# A minibinder for a Paenibacillus acyl carrier-related protein

The starting design was an 83-residue helical minibinder, set against a peptide maturation system acyl carrier-related protein from Paenibacillus, or possibly one domain of it.

Target sequence: MDLDQVREEINEIVFDVMGMDKNKLKDENYFYEDLLGEAMQFSPRDLLVLFVHIEERLQIQIPEADILNGCFNSLDRIHSTVCRIIQEKRIKELV

Starting binder: MLEGLSPEERERVRRAMLLYLQWVKALFERKGLPTEDIEPPVPESDEELEAHLREVLERAAAIDPEAADLLRSYEEFMRLVEQ

This is the structural model for those sequences.
């Protein structure tokens, strides 16, 4: 799965879980905003569900260190963290 | 409290607890409050992590209404886990 497909799958998951329009998901006015903040106003419960769906549909395990560094604070952080993990899997497969 | 959970369920609960810990830390950082009590290392034991997180959230809720909302959300989550 190439990185453009990964990014689209993340947006599909967010749309499926939260109902957020895919055009808003790509809008820089929302992309960097704190998910629990006033602009986005997601609930902690919604984010817990989203976290599970991301790991299940993309077949990844997000390391505890990334969680503690704030990987789930914004759409930007979710995208960068997930893409990094998938790229690392691809590099290991080339050995 | 966590004894009735499968290994998979315990893993999901641990990840949720880590998310809550990061969310309260991020809240404190936005408000310029000290975060020393919530910095790594985190307990390796799930039971110790839960106790630590609950203590952090209770102290935070005493100072900040948004942290009180997080505590309430965490308590609902843990109630559902235990049922």
């Amino acid at each position: 799965m190439d990185l453009d497909q990964v990014r689209e799958e993340i947006n599909e998951i967010v749309f499926d879980v939260m109902g957020m329009d895919k055009n808003k998901l790509k809008d820089e006015n929302y992309f960097y905003e704190d998910l629990l903040g006033e602009a986005m106003q997601f609930s902690p419960r919604d984010l817990l569900v989203l976290f599970v769906h991301i790991e299940e549909r993309l077949q990844i395990q997000i390391p505890e260190a990334d969680i503690l560094n704030g990987c789930f604070n914004s759409l930007d952080r979710i995208h960068s963290t997930v893409c990094r993990i998938i790229q690392e899997k691809r590099i290991k497969e080339l050995v | 409290m966590l004894e009735g959970l499968s290994p998979e369920e315990r893993e999901r609960v641990r990840r949720a607890m880590l998310l809550y810990l990061q969310w309260v830390k991020a809240l404190f950082e936005r408000k310029g409050l000290p975060t020393e009590d919530i910095e790594p290392p985190v307990p390796e034991s799930d039971e110790e992590l839960e106790a630590h997180l609950r203590e952090v959230l209770e102290r935070a809720a005493a100072i900040d209404p948004e942290a009180a909302d997080l505590l309430r959300s965490y308590e609902e989550f843990m109630r559902l886990v235990e049922q």

The binder's first helix made most of the contacts. Its Leu19 lay against the target's Phe51, Ile67 and Phe72, and its Trp23 against the target's Leu36, Pro44, Leu47 and Leu48. Around this nonpolar patch, binder residues Arg12, Arg14, Arg15 and Arg30 formed salt bridges with the target's Glu56, Glu64, Glu55 and Asp34, respectively. The third helix reached the target's Pro44, Arg45 and Leu48.

All structures and changes in binding described here were computed, not measured. Each mutant was made from the current lead, initially the starting design, and compared with it. Mutations always refer to the binder.

## 1. A16L/L18A/A26Y

A16L/L18A/A26Y was strongly disfavored by the calculation. In the first helix, Leu16 reached the target's Phe51 and Tyr26 its Asp34 and Leu36, while the shorter Ala18 lost its Glu64. The binder's Tyr20, Gln22 and Arg30 also lost contacts, suggesting that the added bulk disturbed the helix's fit.

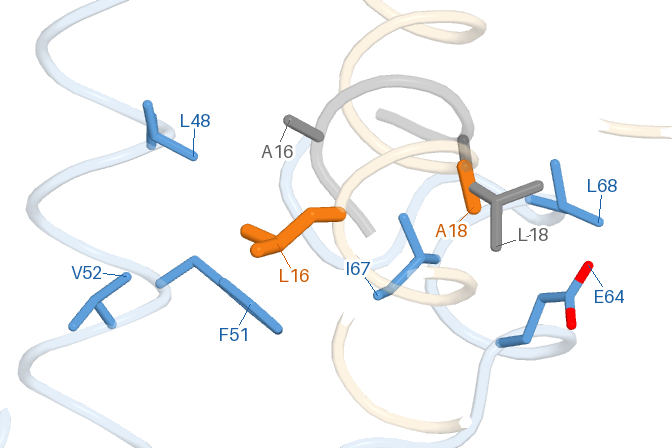
L18A and A16L near the target's Phe51, Glu64 and Leu68, with old side chains gray, new ones orange and target residues blue. Each close-up shows one of several predicted models, with close polar atoms joined by dashes; a bond that most other predictions lack is treated as absent in the text.

## 2. L71F/F77Y/L80R

L71F/F77Y/L80R was predicted to improve binding and became the current lead. In the third helix, position 71 stayed clear of the target, and Tyr77 kept the phenylalanine's contact with the target's Leu48. Arg80 brought a positive charge near the target's Arg45, normally an unfavorable arrangement. These contacts did not explain the gain.

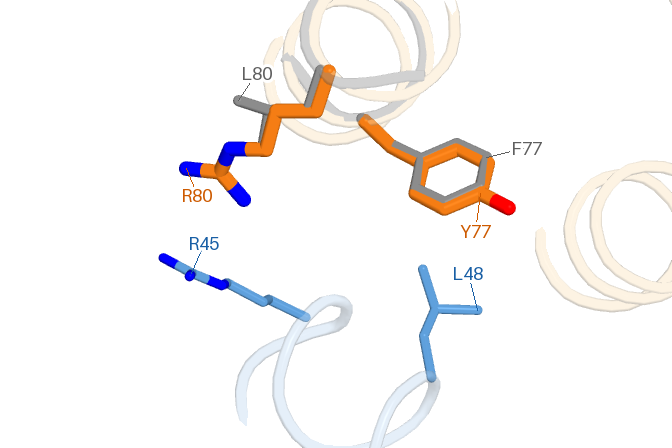
F77Y and L80R beside the target's Arg45 and Leu48.

## 3. Q22I/R30K/R80I

With Q22I/R30K/R80I, the modelled interaction got much weaker. Ile22 touched the target's Leu68 in place of its Gly70, Lys30 lost the salt bridge to its Asp34, and Ile80 had no lasting contact. Removing the like-charge pair did not rescue the mutant, perhaps because the binder's Leu18, Tyr20 and Ser73 also lost contacts.

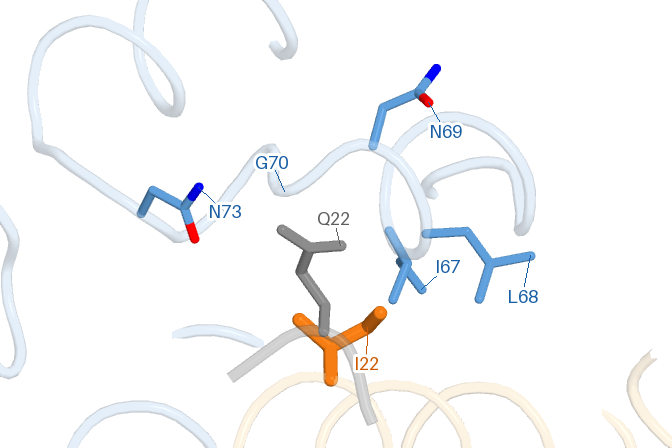
Q22I near the target's Leu68 and Gly70.

## 4. Q22M/A26S/R30L

Q22M/A26S/R30L underperformed in silico. Met22 moved from the target's Gly70 to its Ile67 and Leu68. Ser26 hydrogen-bonded to the target's Asp34, and Leu30 traded a salt bridge for packing with its Asp34 and Leu36. These gains may have been outweighed by contacts lost at the binder's Arg15, Leu18 and Tyr20.

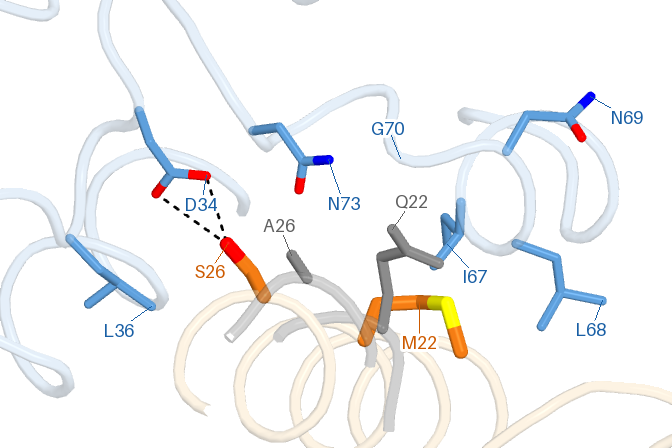
Q22M and A26S with the target's Asp34, Ile67 and Leu68.

## 5. M1S/E44I

M1S/E44I was favored by the calculation and was carried forward. Both positions lay in loops, with no persistent target contact before or after. The binder's Leu18 gained the target's Ile67, and its Pro40 replaced its Val42 against the target's Leu68. Any benefit was presumably indirect.

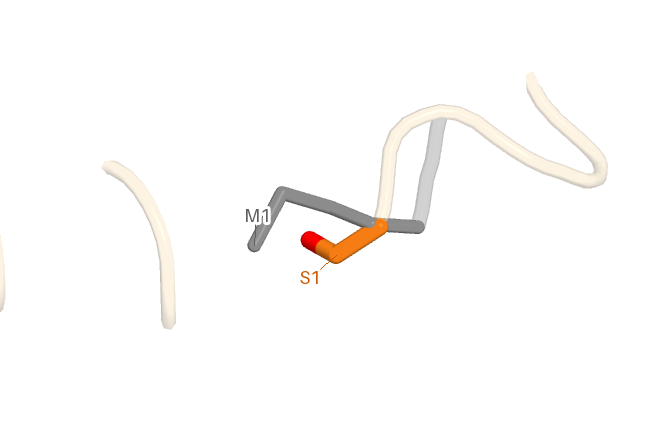
M1S, with no target residue close enough to be drawn.

## 6. L18F/L21M

L18F/L21M was predicted to diminish binding. Phe18 met the same target residues as leucine had: Glu64, Ile67 and Leu68. Met21 pressed more closely against the target's Leu68, which lost the binder's Pro40. The larger ring found no new partner, and this edge may have become crowded.

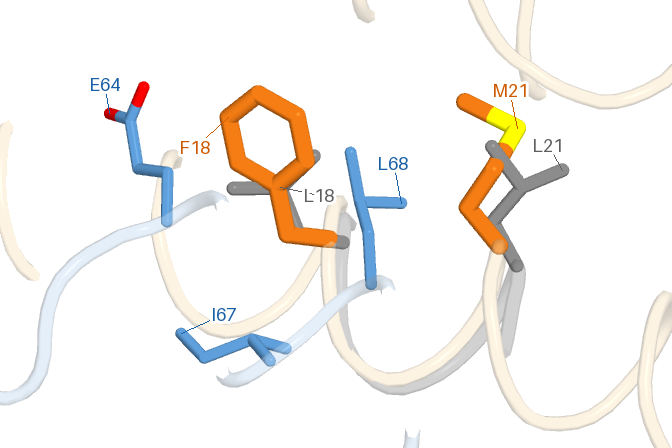
L18F and L21M against the target's Glu64, Ile67 and Leu68.

## 7. R15N/L19Q/Q22E

R15N/L19Q/Q22E was predicted to impair binding severely, and the complex could not be modelled reliably. Arg15 had paired with the target's Glu55 and hydrogen-bonded to its Ile62 backbone, roles for which asparagine is short and uncharged. Gln19 put a polar amide where leucine had met nonpolar groups, and Glu22 added a charge where glutamine had touched the target's Gly70. Any of these could have contributed.

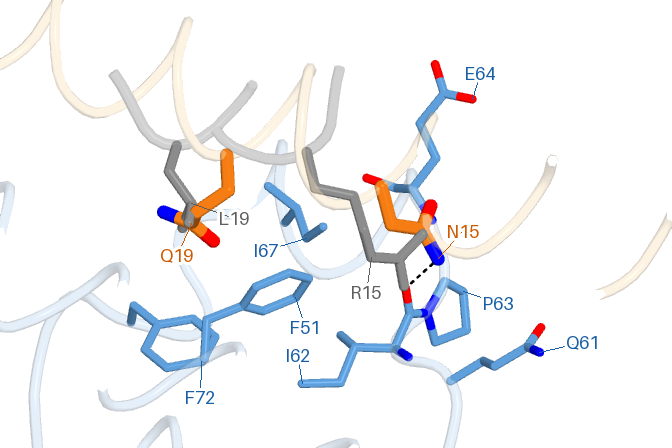
R15N and L19Q with the target's Phe51, Ile62 and Ile67.

## 8. L19I/A68V/L70V

The modelled interaction got weaker with L19I/A68V/L70V. Ile19 kept the target's Phe51 but left its Ile67 and Phe72 for its Pro44, Leu47 and Leu48. In the third helix, Val68 stayed off the interface and Val70 met the target's Pro44. Since isoleucine is as nonpolar as leucine, shape probably mattered at position 19.

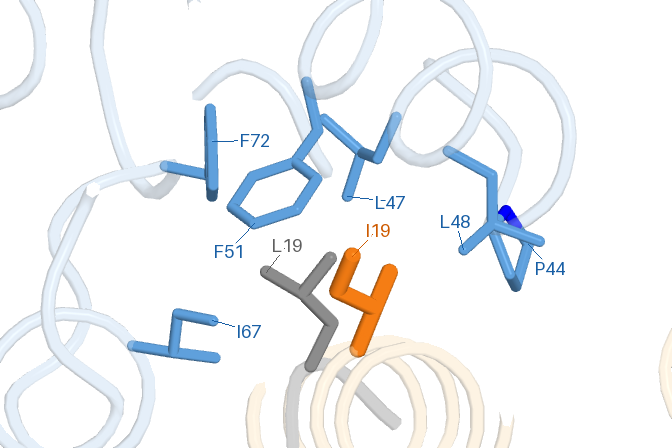
L19I among the target's Leu47, Leu48, Phe51, Ile67 and Phe72.

## 9. Y20I/S73Y

Y20I/S73Y was disfavored by the calculation. Ile20 kept the target's Leu48 but lost its Pro44, while the bulky Tyr73 left that proline for the target's Arg45, Leu48 and Val49. The binder shifted, and its Arg14, Arg15 and Leu18 lost packing contacts, so the new ring may have levered it out of place.

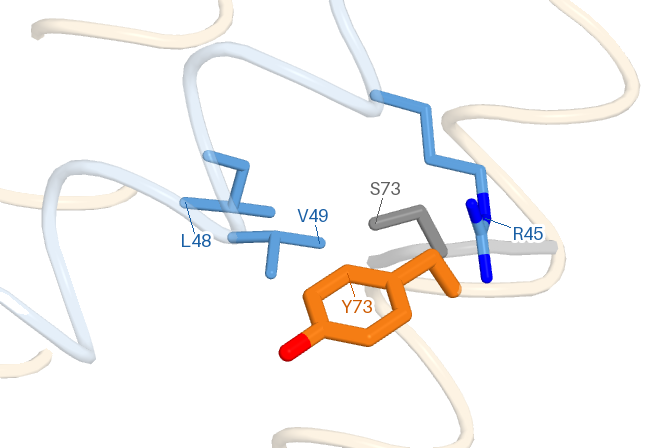
S73Y near the target's Arg45, Leu48 and Val49, with the old binder laid onto the new pose.

## 10. L19T/Q22V/A26V

L19T/Q22V/A26V underperformed by a wide margin in silico. Thr19 only grazed the target's Leu48 and Ile67, giving up its Phe51 and Phe72. Val22 exchanged the target's Gly70 for its Leu68, and Val26 made little contact. An underfilled nonpolar patch was a likely cause, and these β-branched residues are also poorer helix formers.

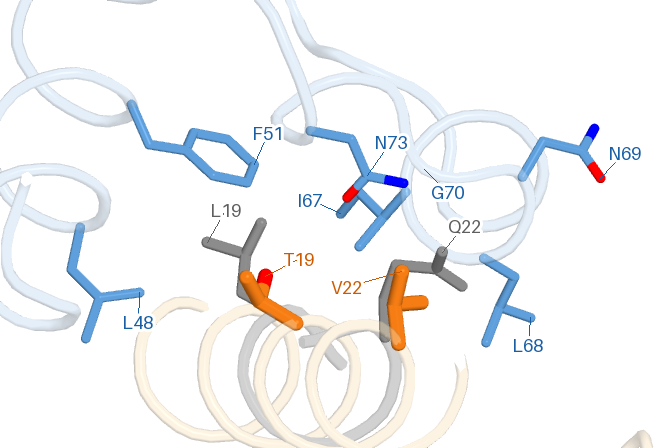
Q22V and L19T with the target's Phe51, Ile67, Leu68 and Gly70.

## 11. R15L/Y20T/A26T

R15L/Y20T/A26T was predicted to diminish binding sharply. Leu15 found the target's Leu48, Phe51 and Ile67 but could keep neither the Glu55 salt bridge nor the Ile62 backbone hydrogen bond. Thr20 merely brushed the target's Pro44, and the binder's Trp23 lost contacts too. A hydrogen bond from Thr26 to the target's Asn73 apparently could not compensate.

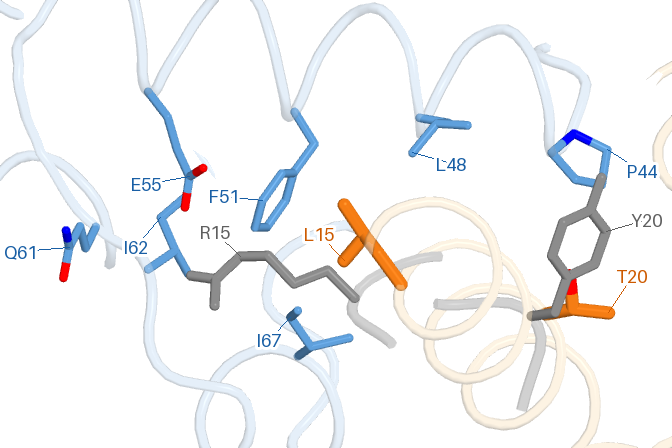
R15L and Y20T with the target's Pro44, Phe51, Glu55 and Ile62.

## 12. R14D/L19P/R80Q

R14D/L19P/R80Q was heavily disfavored by the calculation, which yielded no trustworthy placement of the binder. Asp14 put a negative charge where arginine had paired with the target's Glu64. Pro19, lacking a backbone NH, probably disrupted the main binding helix. Gln80 removed the charge near the target's Arg45, but its effect could not be separated.

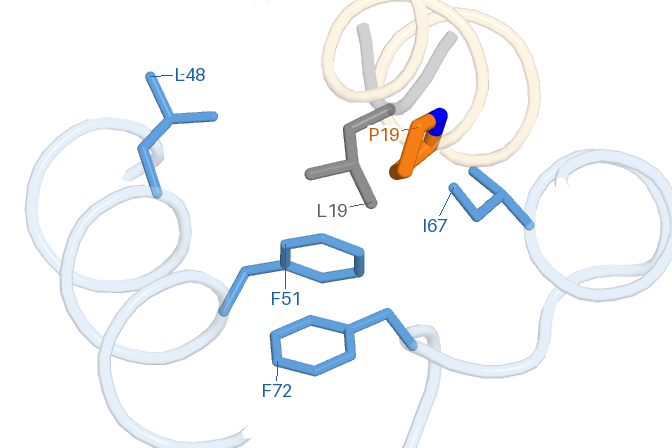
L19P near the target's Phe51, Ile67 and Phe72, with the mutant laid onto the earlier design's pose.

## 13. R30N/R80E

R30N/R80E left predicted binding essentially unchanged, and the current lead was kept. Asn30 gave up the salt bridge to the target's Asp34, while Glu80 turned a like-charge pair into a salt bridge with its Arg45. The effects may have cancelled, or both peripheral pairs may have mattered little.

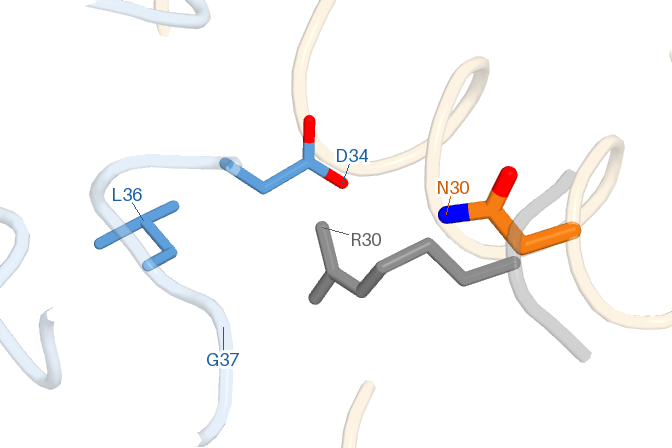
R30N beside the target's Asp34 and Leu36.

## 14. L19F/D37G/M78R

L19F/D37G/M78R was predicted to boost binding and became the current lead. Phe19 retained the target's Phe51, Ile67 and Phe72 and added its Leu48 and Cys71. The binder's Gln22 gained a hydrogen bond to the target's Asn73. Gly37, in a loop, and Arg78, in the third helix, stayed off the interface. Fuller packing by the ring was a plausible contributor, although it was not isolated.

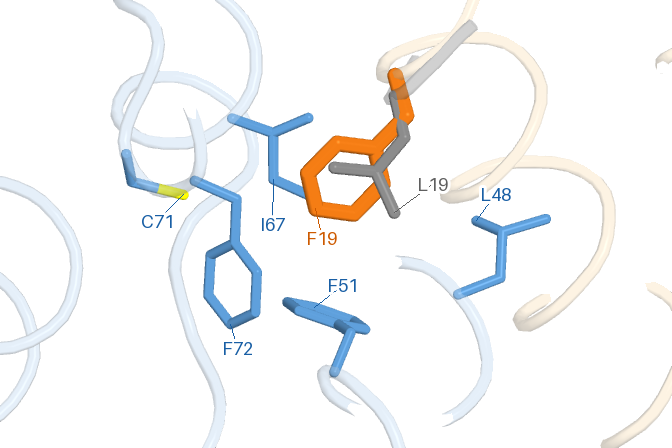
L19F among the target's Leu48, Phe51, Ile67, Cys71 and Phe72.

## 15. F19L/R30K

F19L/R30K performed about as well as the current lead in silico and was not adopted. Leu19 gave up the target's Leu48 and Cys71, while the binder's Leu18 and Tyr20 regained contacts. Lys30 failed to keep the salt bridge to the target's Asp34. This suggested that the bridge was dispensable and that phenylalanine alone did not account for the preceding gain.

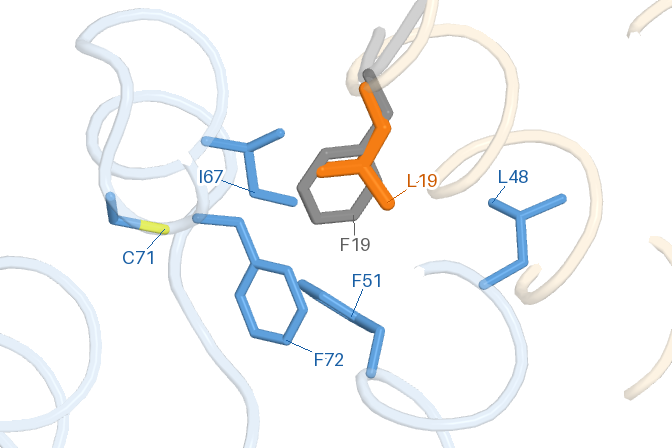
F19L with the target's Leu48, Phe51, Ile67, Cys71 and Phe72.

## 16. R14N/W23L

R14N/W23L made the modelled interaction far weaker. Asn14 lost the salt bridge to the target's Glu64. Leu23 still met the target's Pro44, Leu47 and Leu48 but, being smaller than tryptophan, no longer reached its Leu36. Either loss could have been responsible.

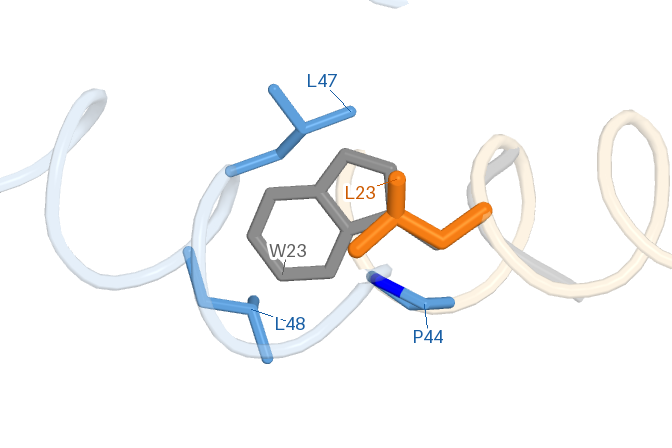
W23L near the target's Pro44, Leu47 and Leu48, with the old binder laid onto the new pose.

## The final design and what the target favors

Mutant 14 was the best overall, carrying M1S/L19F/D37G/E44I/L71F/F77Y/M78R/L80R. Its interface was modelled with confidence, and it was predicted to bind far better than the starting design.

Final binder: SLEGLSPEERERVRRAMLFYLQWVKALFERKGLPTEGIEPPVPISDEELEAHLREVLERAAAIDPEAADLFRSYEEYRRRVEQ

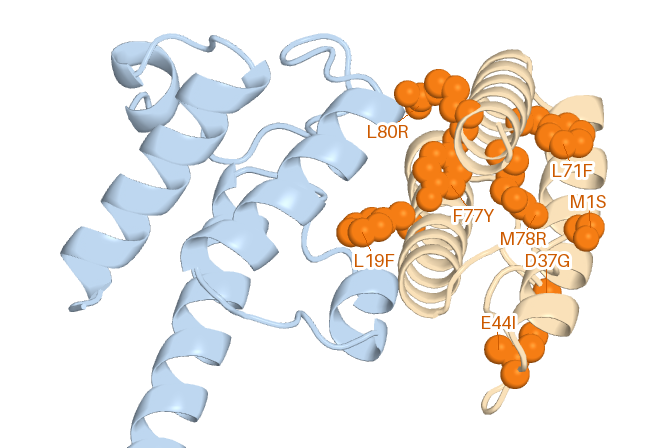
The final complex, with the target pale blue, the binder pale orange and side chains that differ from the start as orange spheres.

Because mutations were made in groups, the preferences at single positions are inferences. The predictions favored an intact first helix with leucine or phenylalanine at binder position 19, facing the target's Phe51, Ile67 and Phe72, and tryptophan at 23, spanning its Leu36 to Leu48. They favored arginines at 14 and 15, for the target's Glu64 and Glu55 and its Ile62 backbone. Leu18, Tyr20, Gln22 and a small Ala26 completed the binder's face, and every mutant that replaced them fared worse. The charges at binder positions 30 and 80 appeared negotiable.

The calculations argued against polar, β-branched or proline residues at binder position 19, against removing the charges at 14 and 15, and against added bulk at 18, 26 or 73 that gains local contacts at the expense of the helix's overall fit.